The target is single-stranded DNA-binding protein.

Target sequence: MSLRNKVTLIGYTGKEVETVNFESGNVKASVSLATSDHYTNAKGEKVEETQWHNLIAFGKVAEILQKFVPKGKEIAIEGKLTYRSYDDKDGVKRYITEIRVDEILLLGGK

Starting minibinder sequence: SKKEEKEFLKLKEEKREGAKKEIKKYLKEEGYSKEKRKELYNKMVKELDDMMDRLRPYLENLAGISASFMLHILIQIVVAAQ

Predicted structure:
């Protein structure tokens, strides 16, 4: 993995993993990941901020996500930021940031 | 299979020894007491083993995981949880 584009996240999956199987036998997995930060704001109040990330994976990492990662599972990932766009059905260009996962660790229970 | 189990155990031991060296270095550099270092080390090695065991069916994935990634995660789940 290149150090020029490297992301590490620890969080909980937000839904069941979605998969696409290609004719080649390759698998793409997609899932959302929630990360939470806790801090004290300027008023002295404790705040929790949640950020949502779009994870994508291929090959063995995709298989791990599909087979062992149910909704709400705590995982740690390392990957890279990717950006793409597409035209929606109304012709409006949409932009999406995805994290392509290169390494995964399953945290918590079995 | 017995062949896959032997390969997993060999890889796990190699990764385990590399990670243990990094854990020891981190705990010493952070300045914990000798007693606290032993406590945290044991907790981190237990979590390390559990993380590797969860990847038993996926040797290629385990082989690709760096010692620094494992250490970083262990710090978060063991030390930050204190």
């Amino acid at each position: 993995m290149s150090l020029r584009n490297k992301v590490t996240l620890i969080g909980y999956t937000g839904k069941e993993v979605e998969t696409v199987n290609f004719e080649s036998g390759n698998v793409k997995a997609s899932v959302s990941l929630a990360t939470s930060d806790h801090y004290t704001n300027a008023k002295g109040e404790k705040v929790e901020e949640t950020q949502w990330h779009n994870l994508i994976a291929f090959g063995k990492v995709a298989e791990i996500l599909q087979k062992f990662v149910p909704k709400g599972k705590e995982i740690a990932i390392e990957g890279k930021l990717t950006y793409r766009s597409y035209d929606d059905k109304d012709g409006v260009k949409r932009y999406i940031t995805e994290i392509r996962v290169d390494e995964i660790l399953l945290l918590g229970g079995k | 299979s017995k062949k896959e189990e032997k390969e997993f155990l060999k890889l796990k031991e190699e990764k385990r020894e590399g990670a243990k060296k990094e854990i020891k270095k981190y705990l010493k550099e952070e300045g914990y007491s000798k007693e606290k270092r032993k406590e945290l080390y044991n907790k981190m090695v237990k979590e390390l083993d559990d993380m590797m065991d969860r990847l038993r069916p996926y040797l290629e994935n385990l082989a690709g995981i760096s010692a620094s990634f494992m250490l970083h995660i262990l710090i978060q789940i063991v030390v930050a949880a204190q």

All structures and effects on binding here are a prediction model's presumably reasonable estimates, not measurements.

What happens when I73V removes a methyl group from the binder's fourth helix, where Ile73 rests against the target's Ile10, Ala76, Leu105 and Leu107? The substitution is predicted to strengthen binding greatly. Valine keeps those neighbors, and binder Asn61 gains a hydrogen bond to the backbone of target Ile104, so the smaller side chain may let the helix settle more comfortably. Val73 enters the working design.

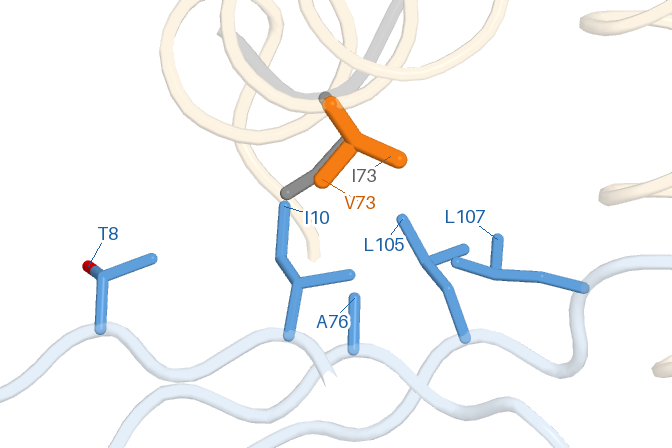
I73V is shown with the old side chain gray, the new one orange, and target residues including Ile10, Ala76, Leu105 and Leu107 blue. These views use one predicted model apiece and draw its polar contacts as dashes; the text follows the consensus of the predictions, so the two can differ.

How does M51H fare in the second helix, where methionine lies against the target's Leu105 and Leu107? It ranks far worse. Histidine retains only Leu107, and binder Ile65 loses touch with target Glu103. A polar ring probably covers these leucines less well than a flexible, nonpolar chain. Met51 stays.

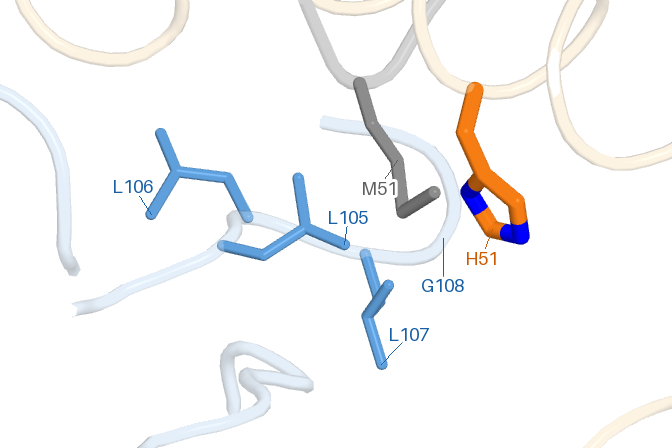
M51H is shown beside target Leu105, Leu106 and Leu107.

Binder Leu55, a turn along, only grazes the target's Ile64, Ile104 and Leu105, so what does L55F do? The calculation disfavors it, and leucine remains. The ring does settle on target Leu105, and binder Ser66 gains a backbone hydrogen bond to target Glu103, but binder Asn61 loses its bond. Making room for the ring may cost more than the added contact returns.

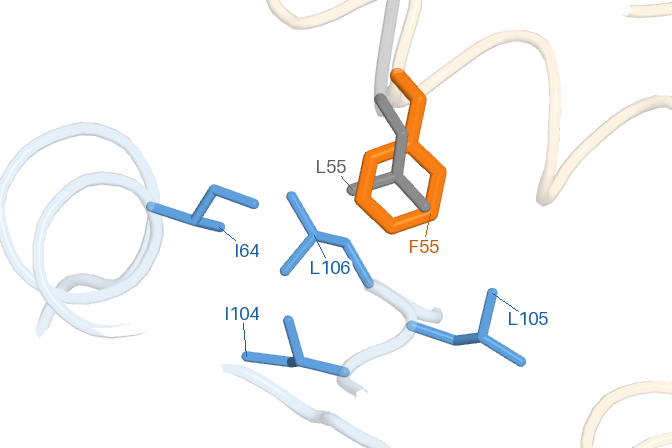
L55F appears with target Ile64, Ile104, Leu105 and Leu106.

What about P57W, N61S and F69L together? The binder's loop residue Pro57 brushes target Phe68, its third-helix Asn61 touches target Ile64 and bonds to Ile104, and its fourth-helix Phe69 covers the target's strands at Thr8, Ala76, Ile77, Glu78 and Leu105. The set is predicted to be strongly deleterious and is dropped. Tryptophan reaches target Phe68 and Lys110, but serine makes no lasting contact, and leucine gives up Thr8 and Ala76 while adding Glu103. Either loss could matter, and this round cannot separate them.

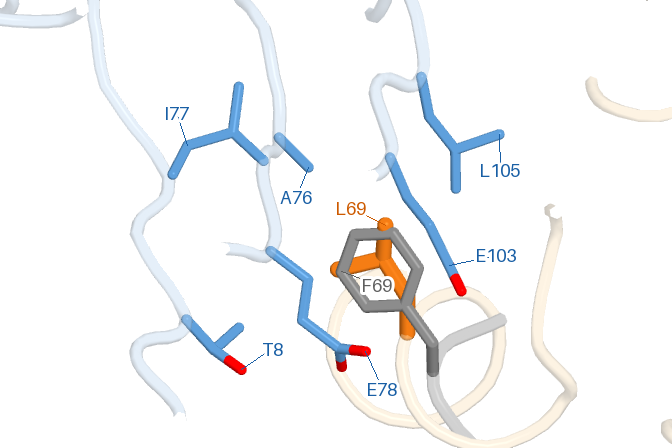
F69L is shown among target Thr8, Ala76, Ile77, Glu78, Glu103 and Leu105.

And if M51A, Y58R and N61M are combined? On the binder, Met51 covers target Leu105 and Leu107, the loop residue Tyr58 leans on Ile64 and Phe68 of the target's helix, and Asn61 meets target Ile64 and Ile104. This variant ranks far below the working design and is set aside. Arginine forms a salt bridge with target Glu63 but sits near the positive Lys67, methionine trades the backbone bond for packing along that helix, and alanine hardly reaches the target. Lost leucine coverage plausibly contributes, though no single cause is isolated.

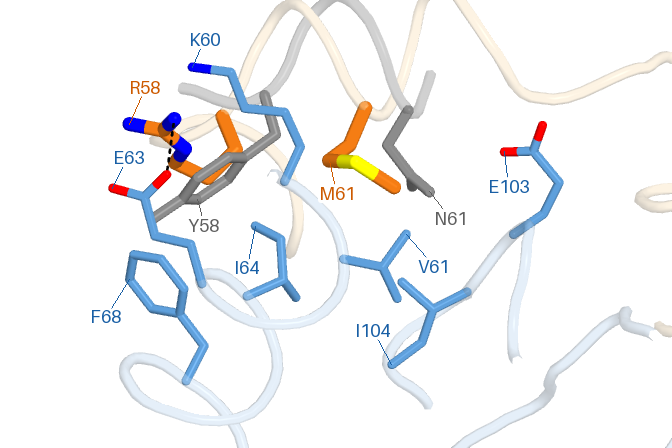
N61M and Y58R are shown with target Lys60, Val61, Glu63, Ile64 and Phe68.

What does Y58R do alone, replacing the ring that meets target Ile64 and Phe68? It is predicted to weaken binding, so Tyr58 stays. Here arginine touches only Ile64, with no salt bridge, and binder Asn61 loses its backbone bond. An aromatic ring seems better suited to this nonpolar patch.

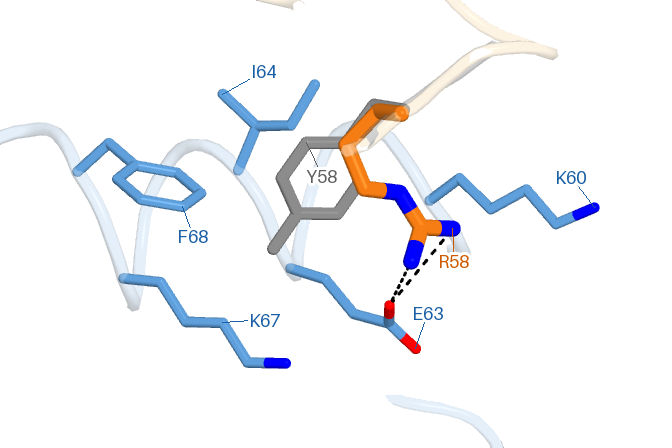
Y58R appears beside target Glu63, Ile64, Lys67 and Phe68.

How does the fourth helix respond to F69M, V73L and I77E? Binder Phe69 and Val73 share the patch around target Ala76 and Leu105, while binder Ile77 skims target Leu107. The calculation strongly disfavors the combination, and none of it is kept. The binder shifts, with methionine losing target Thr8 and Leu105, leucine losing Ile10 and Leu107, and glutamate finding no stable partner. Disrupted nonpolar packing is a likely cause, but each substitution's share is unknown.

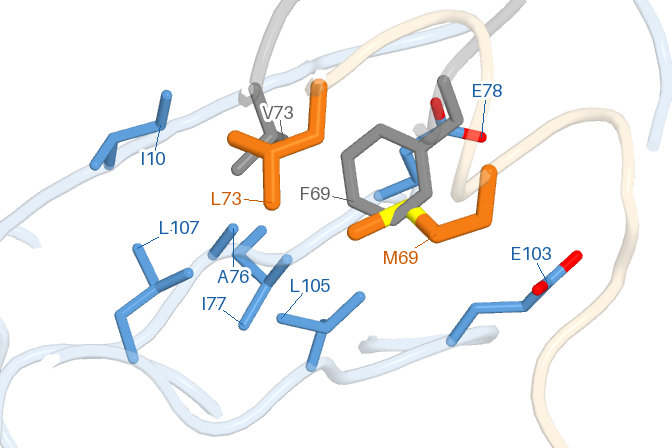
F69M and V73L are shown with target Ile10, Ala76, Glu78, Leu105 and Leu107.

What if F69Y adds a hydroxyl to the ring lying across target Thr8, Ala76, Ile77, Glu78 and Leu105? Predicted binding is much weaker, and Phe69 stays. The model can no longer place the binder reliably, so there are no contacts to interpret. Perhaps the site lacks room for a hydroxyl at the ring's tip.

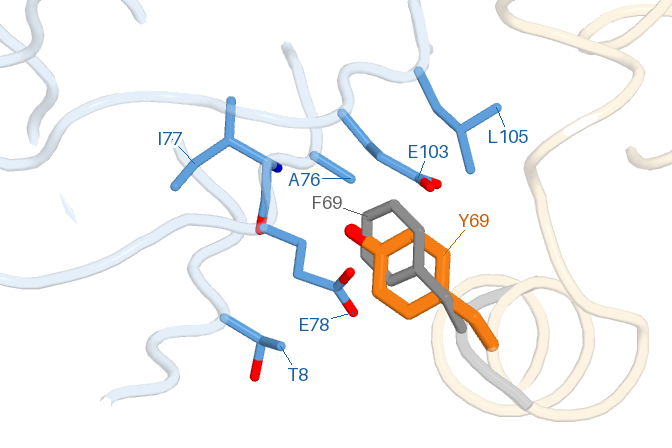
F69Y is shown with target Thr8, Ala76, Ile77, Glu78 and Leu105.

Binder Ile77 makes only glancing contact with target Leu107, so how does I77Y compare? It ranks worse and is not adopted. Yet tyrosine lies against target Glu74 and Leu107 and hydrogen-bonds to the backbone of Gly108. These gains do not explain the result, a reminder that a larger interface need not rank higher.

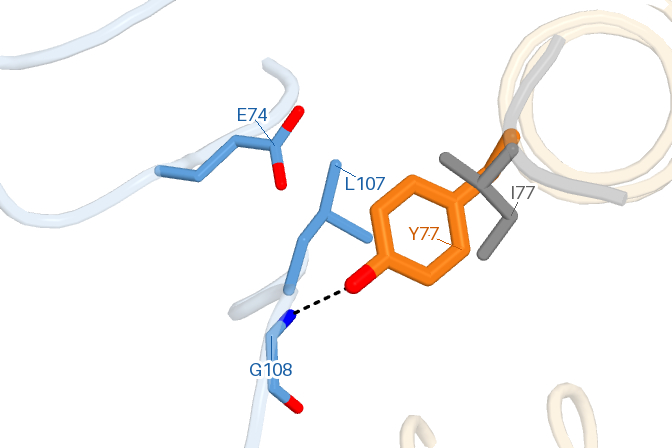
I77Y appears beside target Glu74, Leu107 and Gly108.

What follows when F69G removes the side chain that spans the target's strands around Ala76 and Leu105? The effect is predicted to be highly deleterious, and phenylalanine is retained. No dependable binding arrangement emerges. Glycine presumably leaves the patch uncovered and may also loosen the binder's helix.

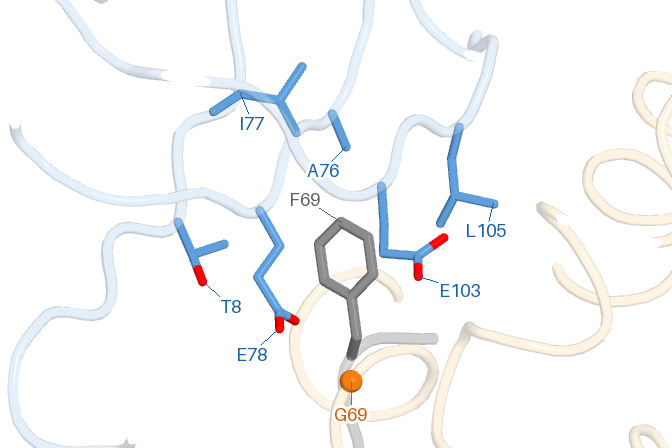
F69G is shown among target Thr8, Ala76, Ile77, Glu78 and Leu105.

How does I65E play out in the binder loop where isoleucine touches target Glu103 and Leu105? It is heavily disfavored by the calculation, so Ile65 remains. The binder's placement becomes uncertain. A reasonable guess is that glutamate both repels Glu103 and offers Leu105 a poor packing surface.

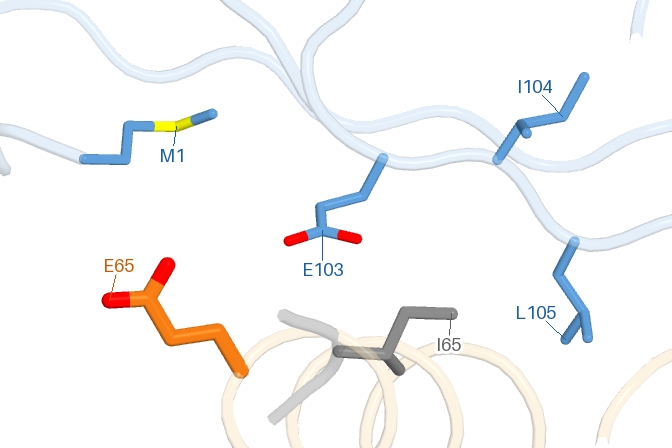
I65E appears with target Glu103, Ile104 and Leu105.

What does V73F do where valine meets target Ile10, Ala76, Leu105 and Leu107? It is predicted to weaken binding, and valine stays. The ring loses Ala76 and the binder shifts, pulling its Met51 off target Leu107 and its Arg54 off target Leu106. The site appears to prefer a compact residue, although size alone cannot explain why isoleucine trails valine by more than phenylalanine does.

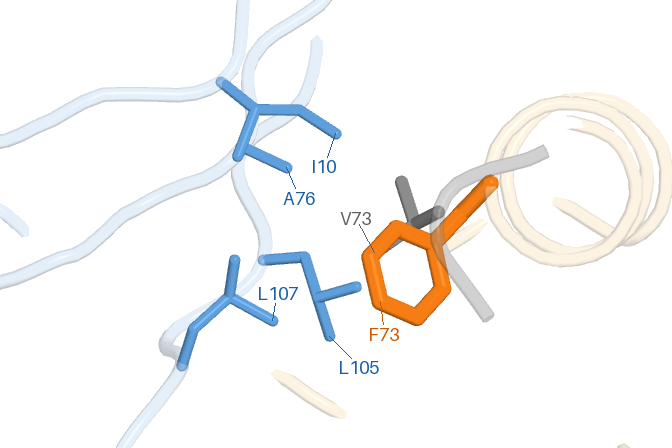
V73F is shown against target Ile10, Ala76, Leu105 and Leu107.

And I65W, which puts a large ring where isoleucine meets target Glu103 and Leu105? It ranks below the working design and is left out. Tryptophan keeps both contacts and adds a hydrogen bond to the backbone of target Ile104, so the contacts offer no clear reason. Bulk does seem less costly here than negative charge.

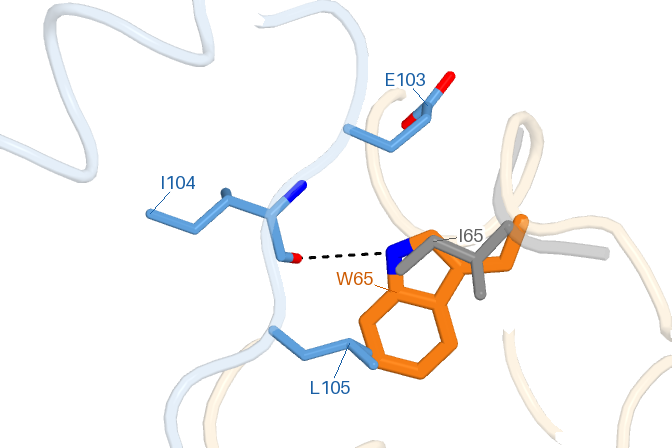
I65W is shown beside target Glu103, Ile104 and Leu105.

What comes of combining R54M, G64I and F69S? In the binder, second-helix Arg54 bonds to the backbone of target Leu106 and Gly108, third-helix Gly64 brushes target Glu103, and Phe69 covers the strands around target Ala76. The set is predicted to be deleterious and is discarded. In a shifted arrangement, methionine touches target Gly108, isoleucine meets the target's own Ile64, and serine hydrogen-bonds to target Glu78 and Glu103. Those contacts may explain why the penalty is smaller than for F69G, but none is tested alone.

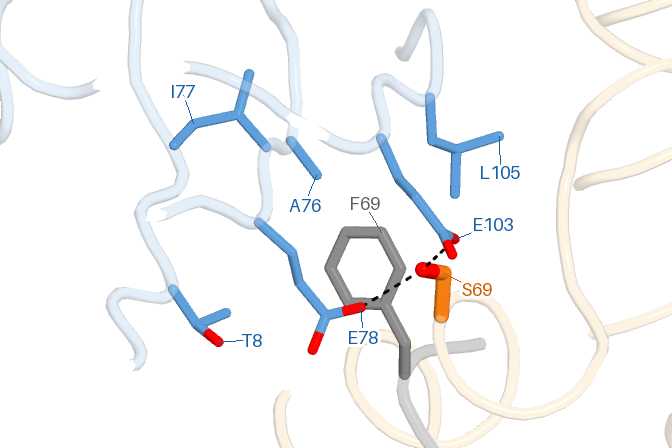
F69S appears with target Ala76, Glu78, Glu103 and Leu105.

What about G64M alone, giving a side chain to the glycine that scarcely reaches target Glu103? It is predicted to be beneficial, and Met64 joins the working design. Methionine itself still only grazes Glu103, while binder Tyr58 gains packing and a hydrogen bond with target Glu63 and binder Asn61 loses its backbone bond. The benefit may be indirect, since methionine generally supports a helix better than glycine does.

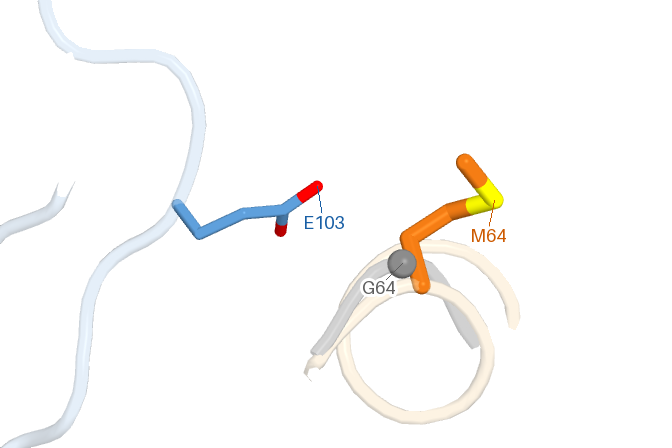
G64M is shown near target Glu103.

How do E13K, M52L and M70L fare, given that the original residues, in the binder's first, second and fourth helices, have no lasting target contact? Together they rank better, and all are kept. Only Leu70 reaches the target, lightly, at Leu105. The binder shifts so that its Leu55 meets target Leu105 and Leu106, and its Tyr58 also reaches Leu106 as its Arg54 lets go. Altered packing within the binder may be responsible, but no single substitution can take the credit.

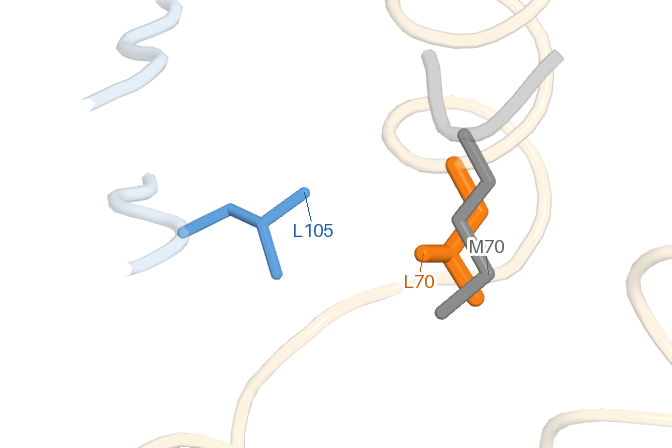
M70L is shown near target Leu105.

The best design overall carries I73V, G64M, E13K, M52L and M70L. It ranks far better than the start, and its interface is predicted with confidence.

Final sequence: SKKEEKEFLKLKKEKREGAKKEIKKYLKEEGYSKEKRKELYNKMVKELDDMLDRLRPYLENLAMISASFLLHVLIQIVVAAQ

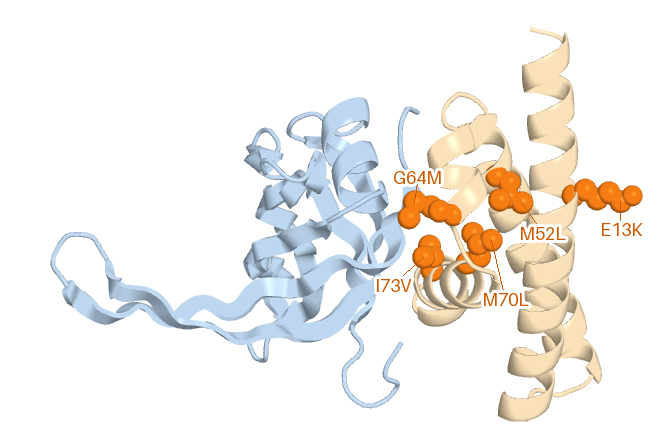
The final complex is shown with the target pale blue, the binder pale orange, and side chains that differ from the start as orange spheres.

So what does this target want from a binder? The predictions favor closely fitted nonpolar cover over its Ala76 and its Leu105 to Leu107 stretch. On the binder, that means phenylalanine at 69, compact valine at 73, methionine at 51 and leucine at 55, with an aromatic Tyr58 against target Phe68. They also favor methionine over glycine at binder position 64, which in the final model rests on target Val61 and Ile64. Hydrogen bonds from binder Asn61, Ser66, His72 and Gln76 surround this core, though their individual worth is untested.

The predictions disfavor adding a hydroxyl to binder Phe69 or removing its side chain, and placing histidine at 51, arginine at 58 or glutamate at 65. They also count against large aromatic rings at binder positions 55, 65, 73 and 77, even where those rings make new contacts.